Nanobody designs against a Methanobrevibacter nucleic acid-binding protein

The nanobody covers a helical face of this Methanobrevibacter nucleic acid-binding protein and the loops beside it, a surface of exposed aromatic and aliphatic side chains with charged residues alongside. All structures and effects on binding described here are computed rather than measured, and may be mistaken.

Target sequence: MTKPVFYDTDCLSSFLQINRIDLLKKEYSKIIISAKVKEELFDKNTPEKIKNRLTSIIQEGYVEIKDLEFGSAEFEQYYEFITDDKTEDIGKGELSVISLAIVKNGILASNNLNDVCYFVKKYNLEHVTTSKIIVTCYEKRYLTFDEADKIWKELLKNPKHPQMSFKDFYDKNDKMCYE

Starting nanobody: DVQLVESGGGLVQAGGSLRVSCAASGRTSSTWYYGWFRQAPGKEREFVAAILWKGADTYYADSVKGRFTISRDSAKNTVYLQMNSLKPEDTAVYYCAALESKDYRLMYLPEEYDYWGQGTQVTVSS

Predicted structure:
Amino acid sequence: MTKPVFYDTDCLSSFLQINRIDLLKKEYSKIIISAKVKEELFDKNTPEKIKNRLTSIIQEGYVEIKDLEFGSAEFEQYYEFITDDKTEDIGKGELSVISLAIVKNGILASNNLNDVCYFVKKYNLEHVTTSKIIVTCYEKRYLTFDEADKIWKELLKNPKHPQMSFKDFYDKNDKMCYE
Amino acid sequence: DVQLVESGGGLVQAGGSLRVSCAASGRTSSTWYYGWFRQAPGKEREFVAAILWKGADTYYADSVKGRFTISRDSAKNTVYLQMNSLKPEDTAVYYCAALESKDYRLMYLPEEYDYWGQGTQVTVSS
């Protein structure tokens, strides 16, 4: 059984920007985001093409939006983070998704290693990045090397993406937060 | 100690809008919530809205969700309640209150609040 995957704003935006949600459909059953992440993605400053692509996959039923219900375990976890000096400065969209992933025993999909590695280590949280998802898609033969390399070049426009070639990233086999 | 002074109350016709303000002085880091409560004649004081000062998360009674917005200006130590789409049943004295507990379950409970303002009258005519 595949664990649920919870996406932060940046990770989901990356797949919307390159228009490759099909890769997520092949690897995972659904995209799960929080209400706060949805709110961030529909912000006035988000490009209209991103909003339109997100609207489309919501209408398809591929996106599940989870609210942090007041008094739930996921709300309690989130509340702990927003009231703790160590974690309060992290964005609320990101904290909401981290809280869901912890409580629901899911996978956190996030590119912001500086913020998320603390949680990955402390809570033994399973974690993937956009870059690792592309590697997985290549290894499972959803992508040829050339297709993965082409996608990678588009992702390099994002400064949070590893600034190296797809081949070098693949050969390095970076363990991300786990080293 | 925290001192709270409400202002901005008045008479407004149904469907109208009004903003009430709460100036807080003497605030310390032990103040976790500011809340708005209201009391209509012959009724108990009831929860309207609260704001977690640190981080600014907001909470609302079901009867006001979507119509009222609580906010803060940390530079002015002031809490606001923007009331839109007002109804005659919103007529009440509106009180600002401060809670010195981190426990979010207490923020709904007027008896748990440590400091209170004098109240400001809001009257909504038909």

Residues are numbered sequentially along each chain, not by an antibody scheme. At the start, the binder's CDR1 meets target Tyr79 and Thr83. CDR2 reaches from target Phe70 and Phe75 past Tyr78 and Ile82 to Asp85, Glu88 and Lys92. CDR3 covers target Phe70, Gly71, Phe75, Glu76, Tyr79 and Thr83. Each design modifies the best design so far and is compared with it.

Design 1. The binder takes arginine in place of Leu52, a CDR2 residue that rests against target Ile82. Predicted binding is greatly reduced, and no reliable bound arrangement emerges. A long, charged side chain probably suits this nonpolar contact poorly. Leucine stays.

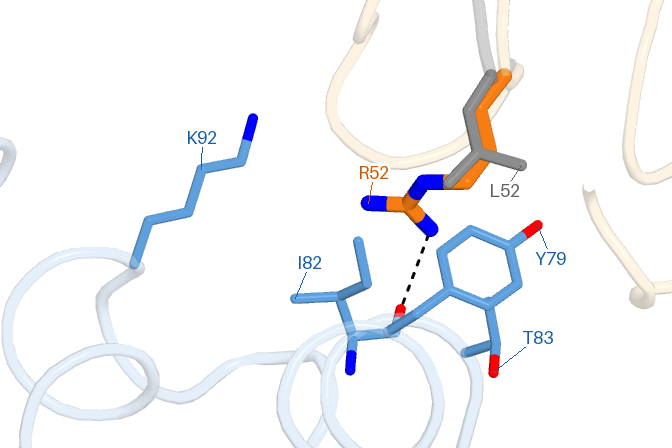
Arginine in place of binder Leu52 near target Tyr79, Ile82, Thr83 and Lys92, with the old side chain gray, the new one orange and target residues blue. Only one of the repeated predictions is pictured each time, with dashes for its possible hydrogen bonds; the text goes by what most predictions agree on, which may be fewer bonds.

Design 2. Phenylalanine goes in place of Tyr33, glycine in place of Ala56 and tryptophan in place of Tyr104. Tyr33 packs against and hydrogen-bonds to target Tyr79, while Ala56 grazes target Lys92. Tyr104 lies across target Phe70, Gly71, Phe75, Glu76 and Tyr79, hydrogen-bonding to Glu76. Predicted binding is improved, and all three changes carry forward. Both hydrogen bonds disappear, but Phe33 still meets Tyr79, Trp104 covers the same patch except Glu76, and Gly56 stays marginal. Nonpolar ring surface may matter more here than those bonds, though no single change can be credited.

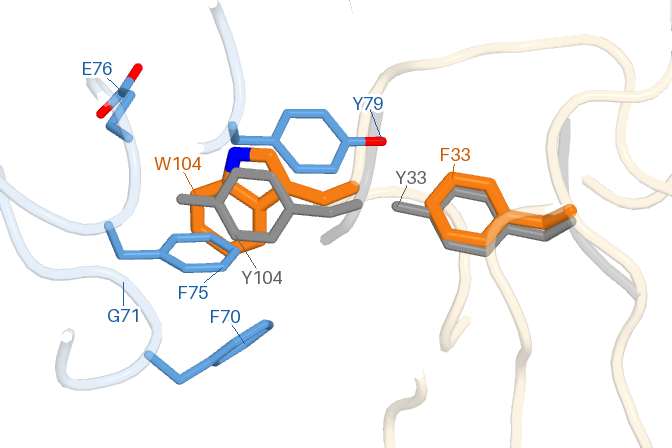
Tryptophan in place of binder Tyr104 and phenylalanine in place of Tyr33, with target Phe70, Gly71, Phe75, Glu76 and Tyr79.

Design 3. CDR2 receives isoleucine in place of Leu52 and asparagine in place of Asp57. The leucine contacts target Ile82; the aspartate hydrogen-bonds to target Tyr78 and forms a salt bridge with target Lys92. The pair greatly reduces predicted binding, leaving the placement uncertain. Loss of the negative charge, altered branching at 52, or both could be responsible. Neither is kept.

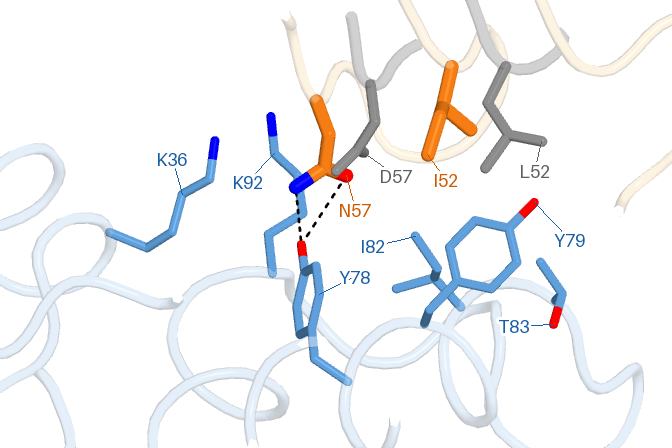
Asparagine in place of binder Asp57 and isoleucine in place of Leu52, near target Tyr78, Tyr79, Ile82 and Lys92.

Design 4. CDR3 has leucine in place of Met107, which lies against target Phe70, and methionine in place of Tyr108, which only brushes it. The result is improved predicted binding, and both changes are retained. Both new side chains pack against Phe70, and binder Asp57 gains contact with target Ile82. Fuller nonpolar coverage of the ring plausibly helps.

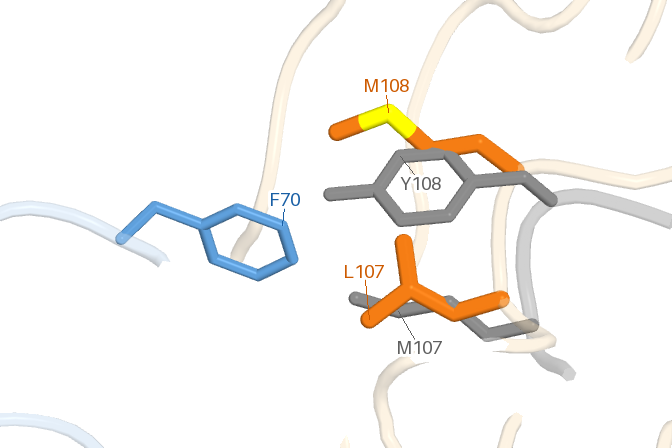
Leucine in place of binder Met107 and methionine in place of Tyr108, beside target Phe70.

Design 5. Tyrosine returns in place of both Phe33 and Trp104, which share target Tyr79, with Trp104 also covering Phe70, Gly71 and Phe75. Aspartate goes in place of Gly56, at the fringe of target Lys92. Predicted binding is sharply reduced. The tyrosines regain their hydrogen bonds, but Asp56 hardly reaches Lys92. Binder Gly55 loses its backbone hydrogen bond to that lysine, and Asp57 loses packing against it and Ile82. A disturbed CDR2 may add to the cost of reverting the rings. All three are dropped.

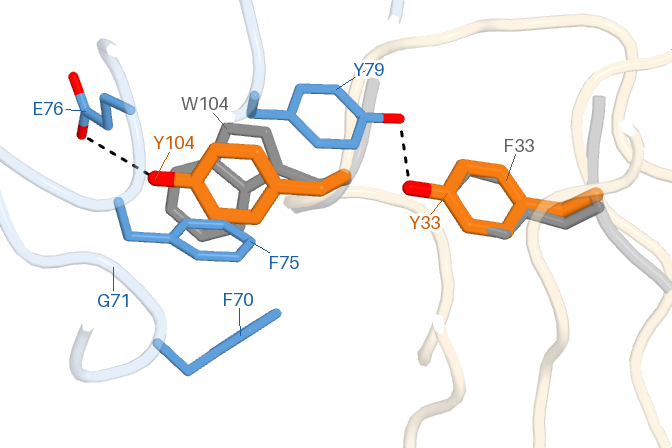
Tyrosine in place of binder Trp104 and Phe33, with target Phe70, Gly71, Phe75, Glu76 and Tyr79.

Design 6. The sole change is glutamate in place of Leu107, which sits against target Phe70. It brings a large reduction in predicted binding and is discarded. Glu107 scarcely meets the ring. Binder Leu52 gains contact with target Tyr79, but Asp57 loses packing against target Lys92 and a salt bridge to target Lys36. A carboxylate is probably a poor substitute for a hydrocarbon beside Phe70.

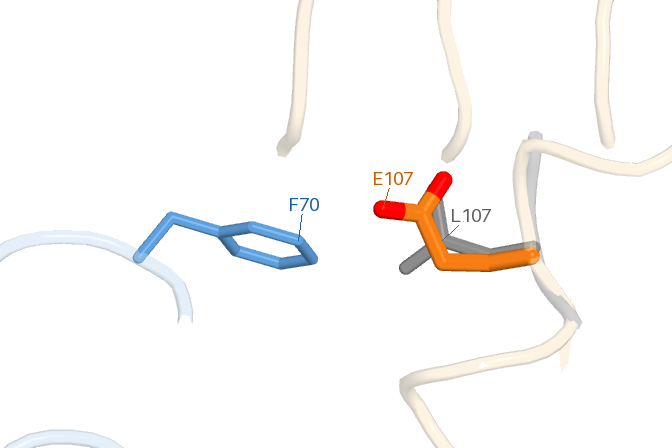
Glutamate in place of binder Leu107, beside target Phe70.

Design 7. Tryptophan stands in place of Met108, another binder contact with target Phe70. Predicted binding is reduced, so methionine remains. Trp108 still packs against the ring, while the salt bridge from binder Asp57 to target Lys36 is lost. The local contacts do not explain the result, though a rigid, bulky ring may fit less easily.

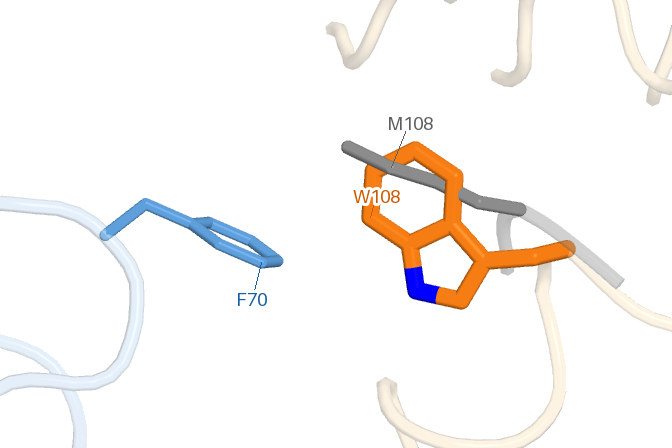
Tryptophan in place of binder Met108, beside target Phe70.

Design 8. This design puts methionine in place of Phe33, valine in place of Lys102 and tyrosine in place of Met108. Phe33 contacts target Tyr79, the backbone of Lys102 hydrogen-bonds to it, and Met108 contacts target Phe70. Predicted binding is much reduced, with no dependable model of the complex. Losing the ring at 33 or reshaping CDR3 could contribute, but the effects cannot be separated. None is kept.

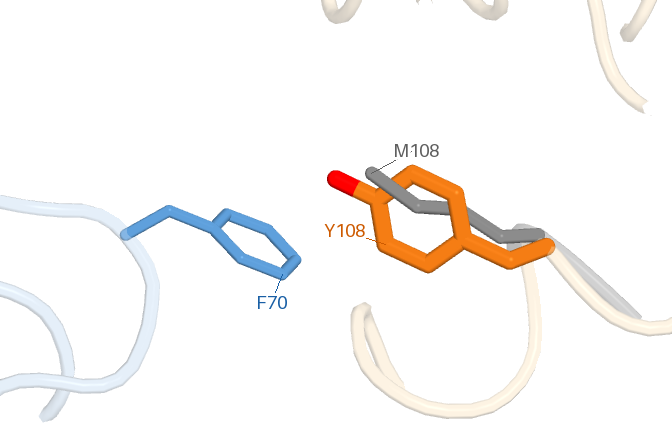
Tyrosine in place of binder Met108 near target Phe70, overlaid on the earlier design's pose.

Design 9. The changes are isoleucine in place of Leu52, valine in place of Tyr59 and glycine in place of Lys102. The old residues touch, respectively, target Ile82, the Phe70 and Phe75 pair, and Tyr79. Together they reduce predicted binding greatly and are set aside. Gly102 preserves the backbone hydrogen bond, but Val59 no longer reaches Phe75, Ile52 meets Tyr79 instead of Ile82, and binder Asp57 also leaves Ile82. Thinner coverage of Phe75 and Ile82 is a likely cost.

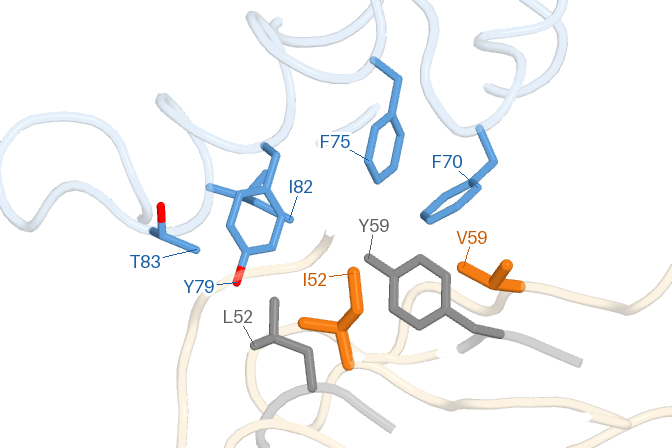
Valine in place of binder Tyr59 and isoleucine in place of Leu52, with target Phe70, Phe75, Tyr79, Ile82 and Thr83.

Design 10. Serine appears in place of Gly55, whose backbone hydrogen-bonds to target Lys92, and isoleucine in place of Tyr59, which spans target Phe70 and Phe75. Predicted binding is reduced, and neither change advances. Ser55 keeps the bond, and binder Leu52 and Asp57 gain packing against target Tyr79 and Tyr78, respectively. Ile59, however, reaches only Phe70. Losing Phe75 may outweigh the gains, although serine could share the cost.

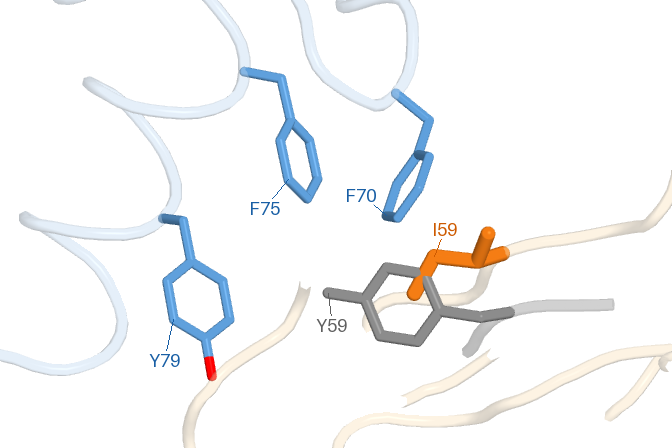
Isoleucine in place of binder Tyr59, with target Phe70, Phe75 and Tyr79.

Design 11. The binder carries tryptophan in place of Gly56, which grazes target Lys92, and aspartate in place of Leu107, which contacts target Phe70. Predicted binding is heavily reduced, and the complex cannot be modelled with confidence. Aspartate probably shares the drawback of glutamate at 107, and tryptophan may crowd CDR2. Both are dropped.

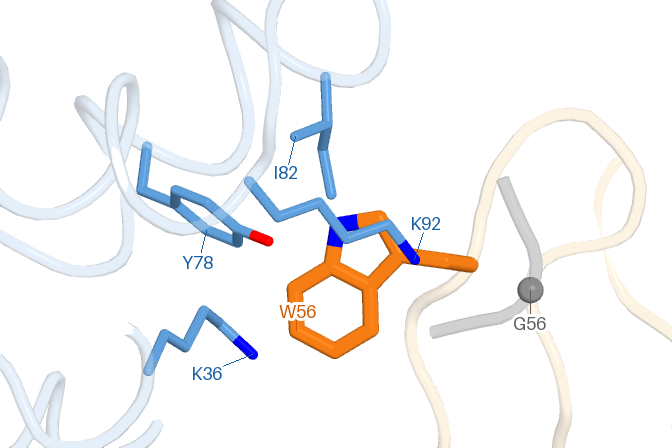
Tryptophan in place of binder Gly56 near target Lys36, Tyr78, Ile82 and Lys92, overlaid on the earlier design's pose.

Design 12. The only change is alanine in place of Gly55, the binder's backbone link to target Lys92. Predicted binding is improved, making this the best design so far. Ala55 holds the hydrogen bond and adds packing against target Ile82, while binder Leu52 gains contact with target Tyr79. The methyl group appears to fill a small nonpolar space without upsetting the loop.

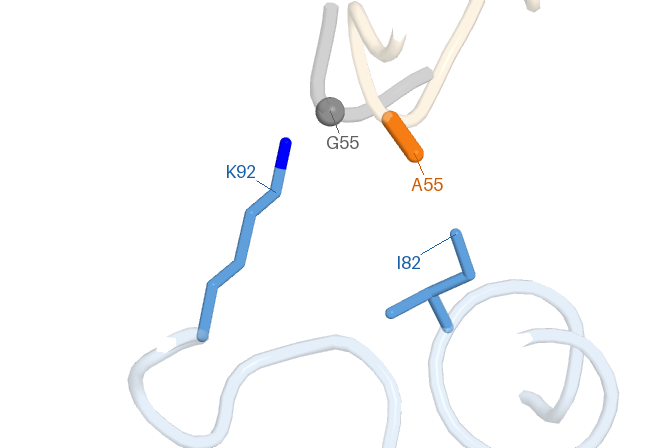
Alanine in place of binder Gly55, with target Ile82 and Lys92.

Design 13. Leucine goes in place of Phe33, tyrosine in place of Lys54 and methionine in place of Asp57. Phe33 rests on target Tyr79, and Lys54 forms a salt bridge with target Glu88. Asp57 pairs with target Lys92 and also contacts Tyr78 and Ile82. A large reduction in predicted binding follows, without a credible pose. Removing two complementary charges and an aromatic ring at once is a plausible cause. None carries forward.

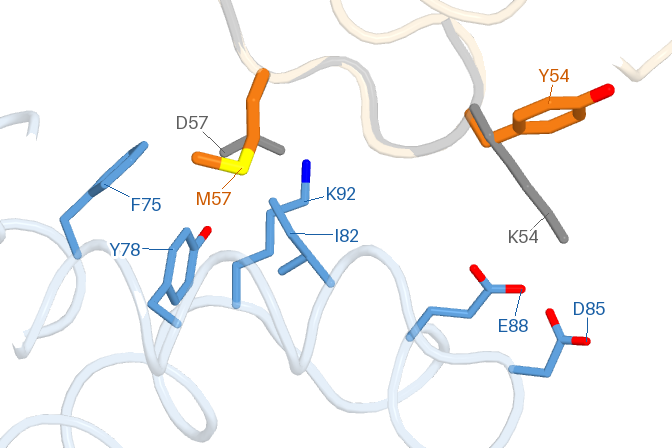
Methionine in place of binder Asp57 and tyrosine in place of Lys54 near target Tyr78, Ile82, Asp85, Glu88 and Lys92, overlaid on the earlier design's pose.

Design 14. Phenylalanine sits in place of Tyr59, the binder ring against target Phe70 and Phe75. Predicted binding is essentially unchanged, and tyrosine stays. Phe59 makes both contacts, suggesting that the ring does the work and the hydroxyl adds little.

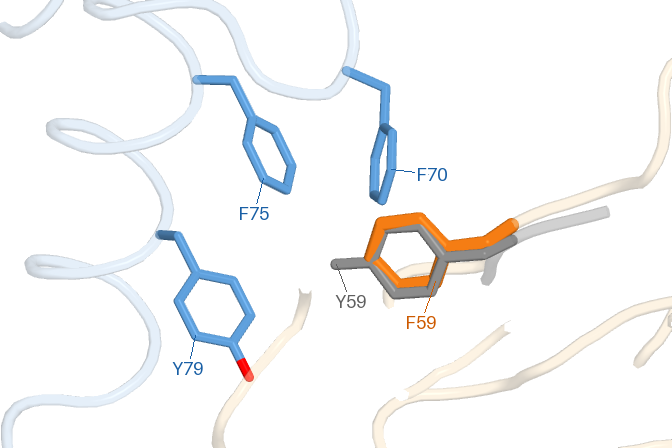
Phenylalanine in place of binder Tyr59, with target Phe70, Phe75 and Tyr79.

Design 15. This design combines valine in place of Ala55, threonine in place of Tyr59 and phenylalanine in place of Leu107. Ala55 touches target Ile82 and Lys92, Tyr59 touches Phe70 and Phe75, and Leu107 touches Phe70. Predicted binding is greatly reduced, so all are discarded. Val55 adds packing against Lys92 and Phe107 still meets Phe70. Thr59, though, loses Phe75 and only skims Phe70, while binder Met108 leaves Phe70 and Asp57 leaves Ile82. Weaker coverage of the two target rings probably contributes.

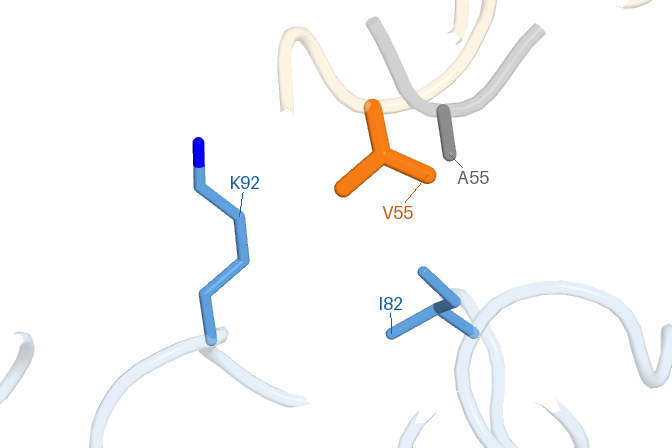
Valine in place of binder Ala55, with target Ile82 and Lys92.

Design 16. Tyrosine goes in place of both Trp32 and Phe33, the CDR1 contacts with target Thr83 and Tyr79, respectively. Leucine goes in place of Ala55, beside target Ile82 and Lys92. The combination sharply reduces predicted binding and yields no trustworthy placement. Leucine may overfill the space that alanine occupies, but the CDR1 changes could matter too. None is retained.

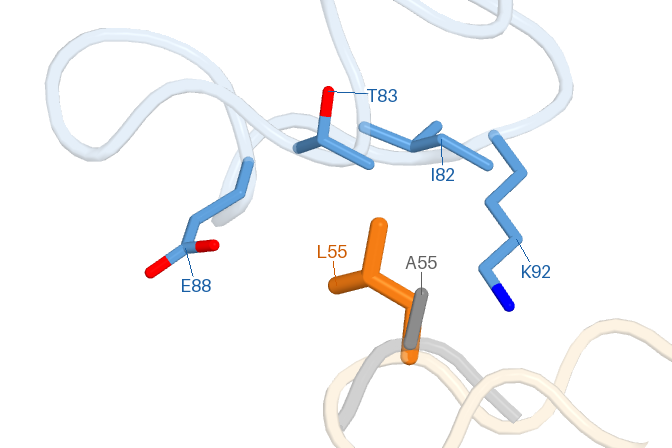
Leucine in place of binder Ala55 near target Ile82, Thr83, Glu88 and Lys92, overlaid on the earlier design's pose.

Design 12 is the best overall, with a confidently modelled interface and predicted binding greatly improved over the start. It carries Phe33, Ala55, Gly56, Trp104, Leu107 and Met108 as its changes.

Final nanobody: DVQLVESGGGLVQAGGSLRVSCAASGRTSSTWFYGWFRQAPGKEREFVAAILWKAGDTYYADSVKGRFTISRDSAKNTVYLQMNSLKPEDTAVYYCAALESKDWRLLMLPEEYDYWGQGTQVTVSS

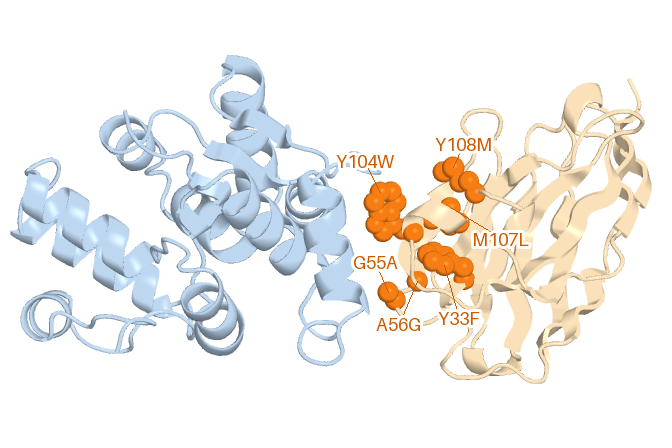
The final complex, with the target pale blue, the binder pale orange and side chains that differ from the start as orange spheres.

The predictions favor broad nonpolar coverage of target Phe70, Phe75 and Tyr79. The binder supplies it with phenylalanine at 33, tryptophan at 104, either tyrosine or phenylalanine at 59, and leucine and methionine at 107 and 108. Against target Ile82, they favor leucine at 52 and a small alanine at 55, with Trp32 resting on neighbouring Thr83.

The favored design also matches the surrounding charges: binder Lys54 with target Glu88, Asp57 with Lys92, and Arg105 with Glu76. Asp57 hydrogen-bonds to target Tyr78, and the backbone at 55 and 102 bonds to Lys92 and Tyr79, respectively. The individual worth of these polar contacts is not isolated.

The predictions argue most directly against arginine at 52, glutamate at 107 and tryptophan at 108. With less certainty, since these come in combinations, they disfavor losing the ring at 33 or 59, removing the charge at 54 or 57, and going larger than alanine at 55 or 56.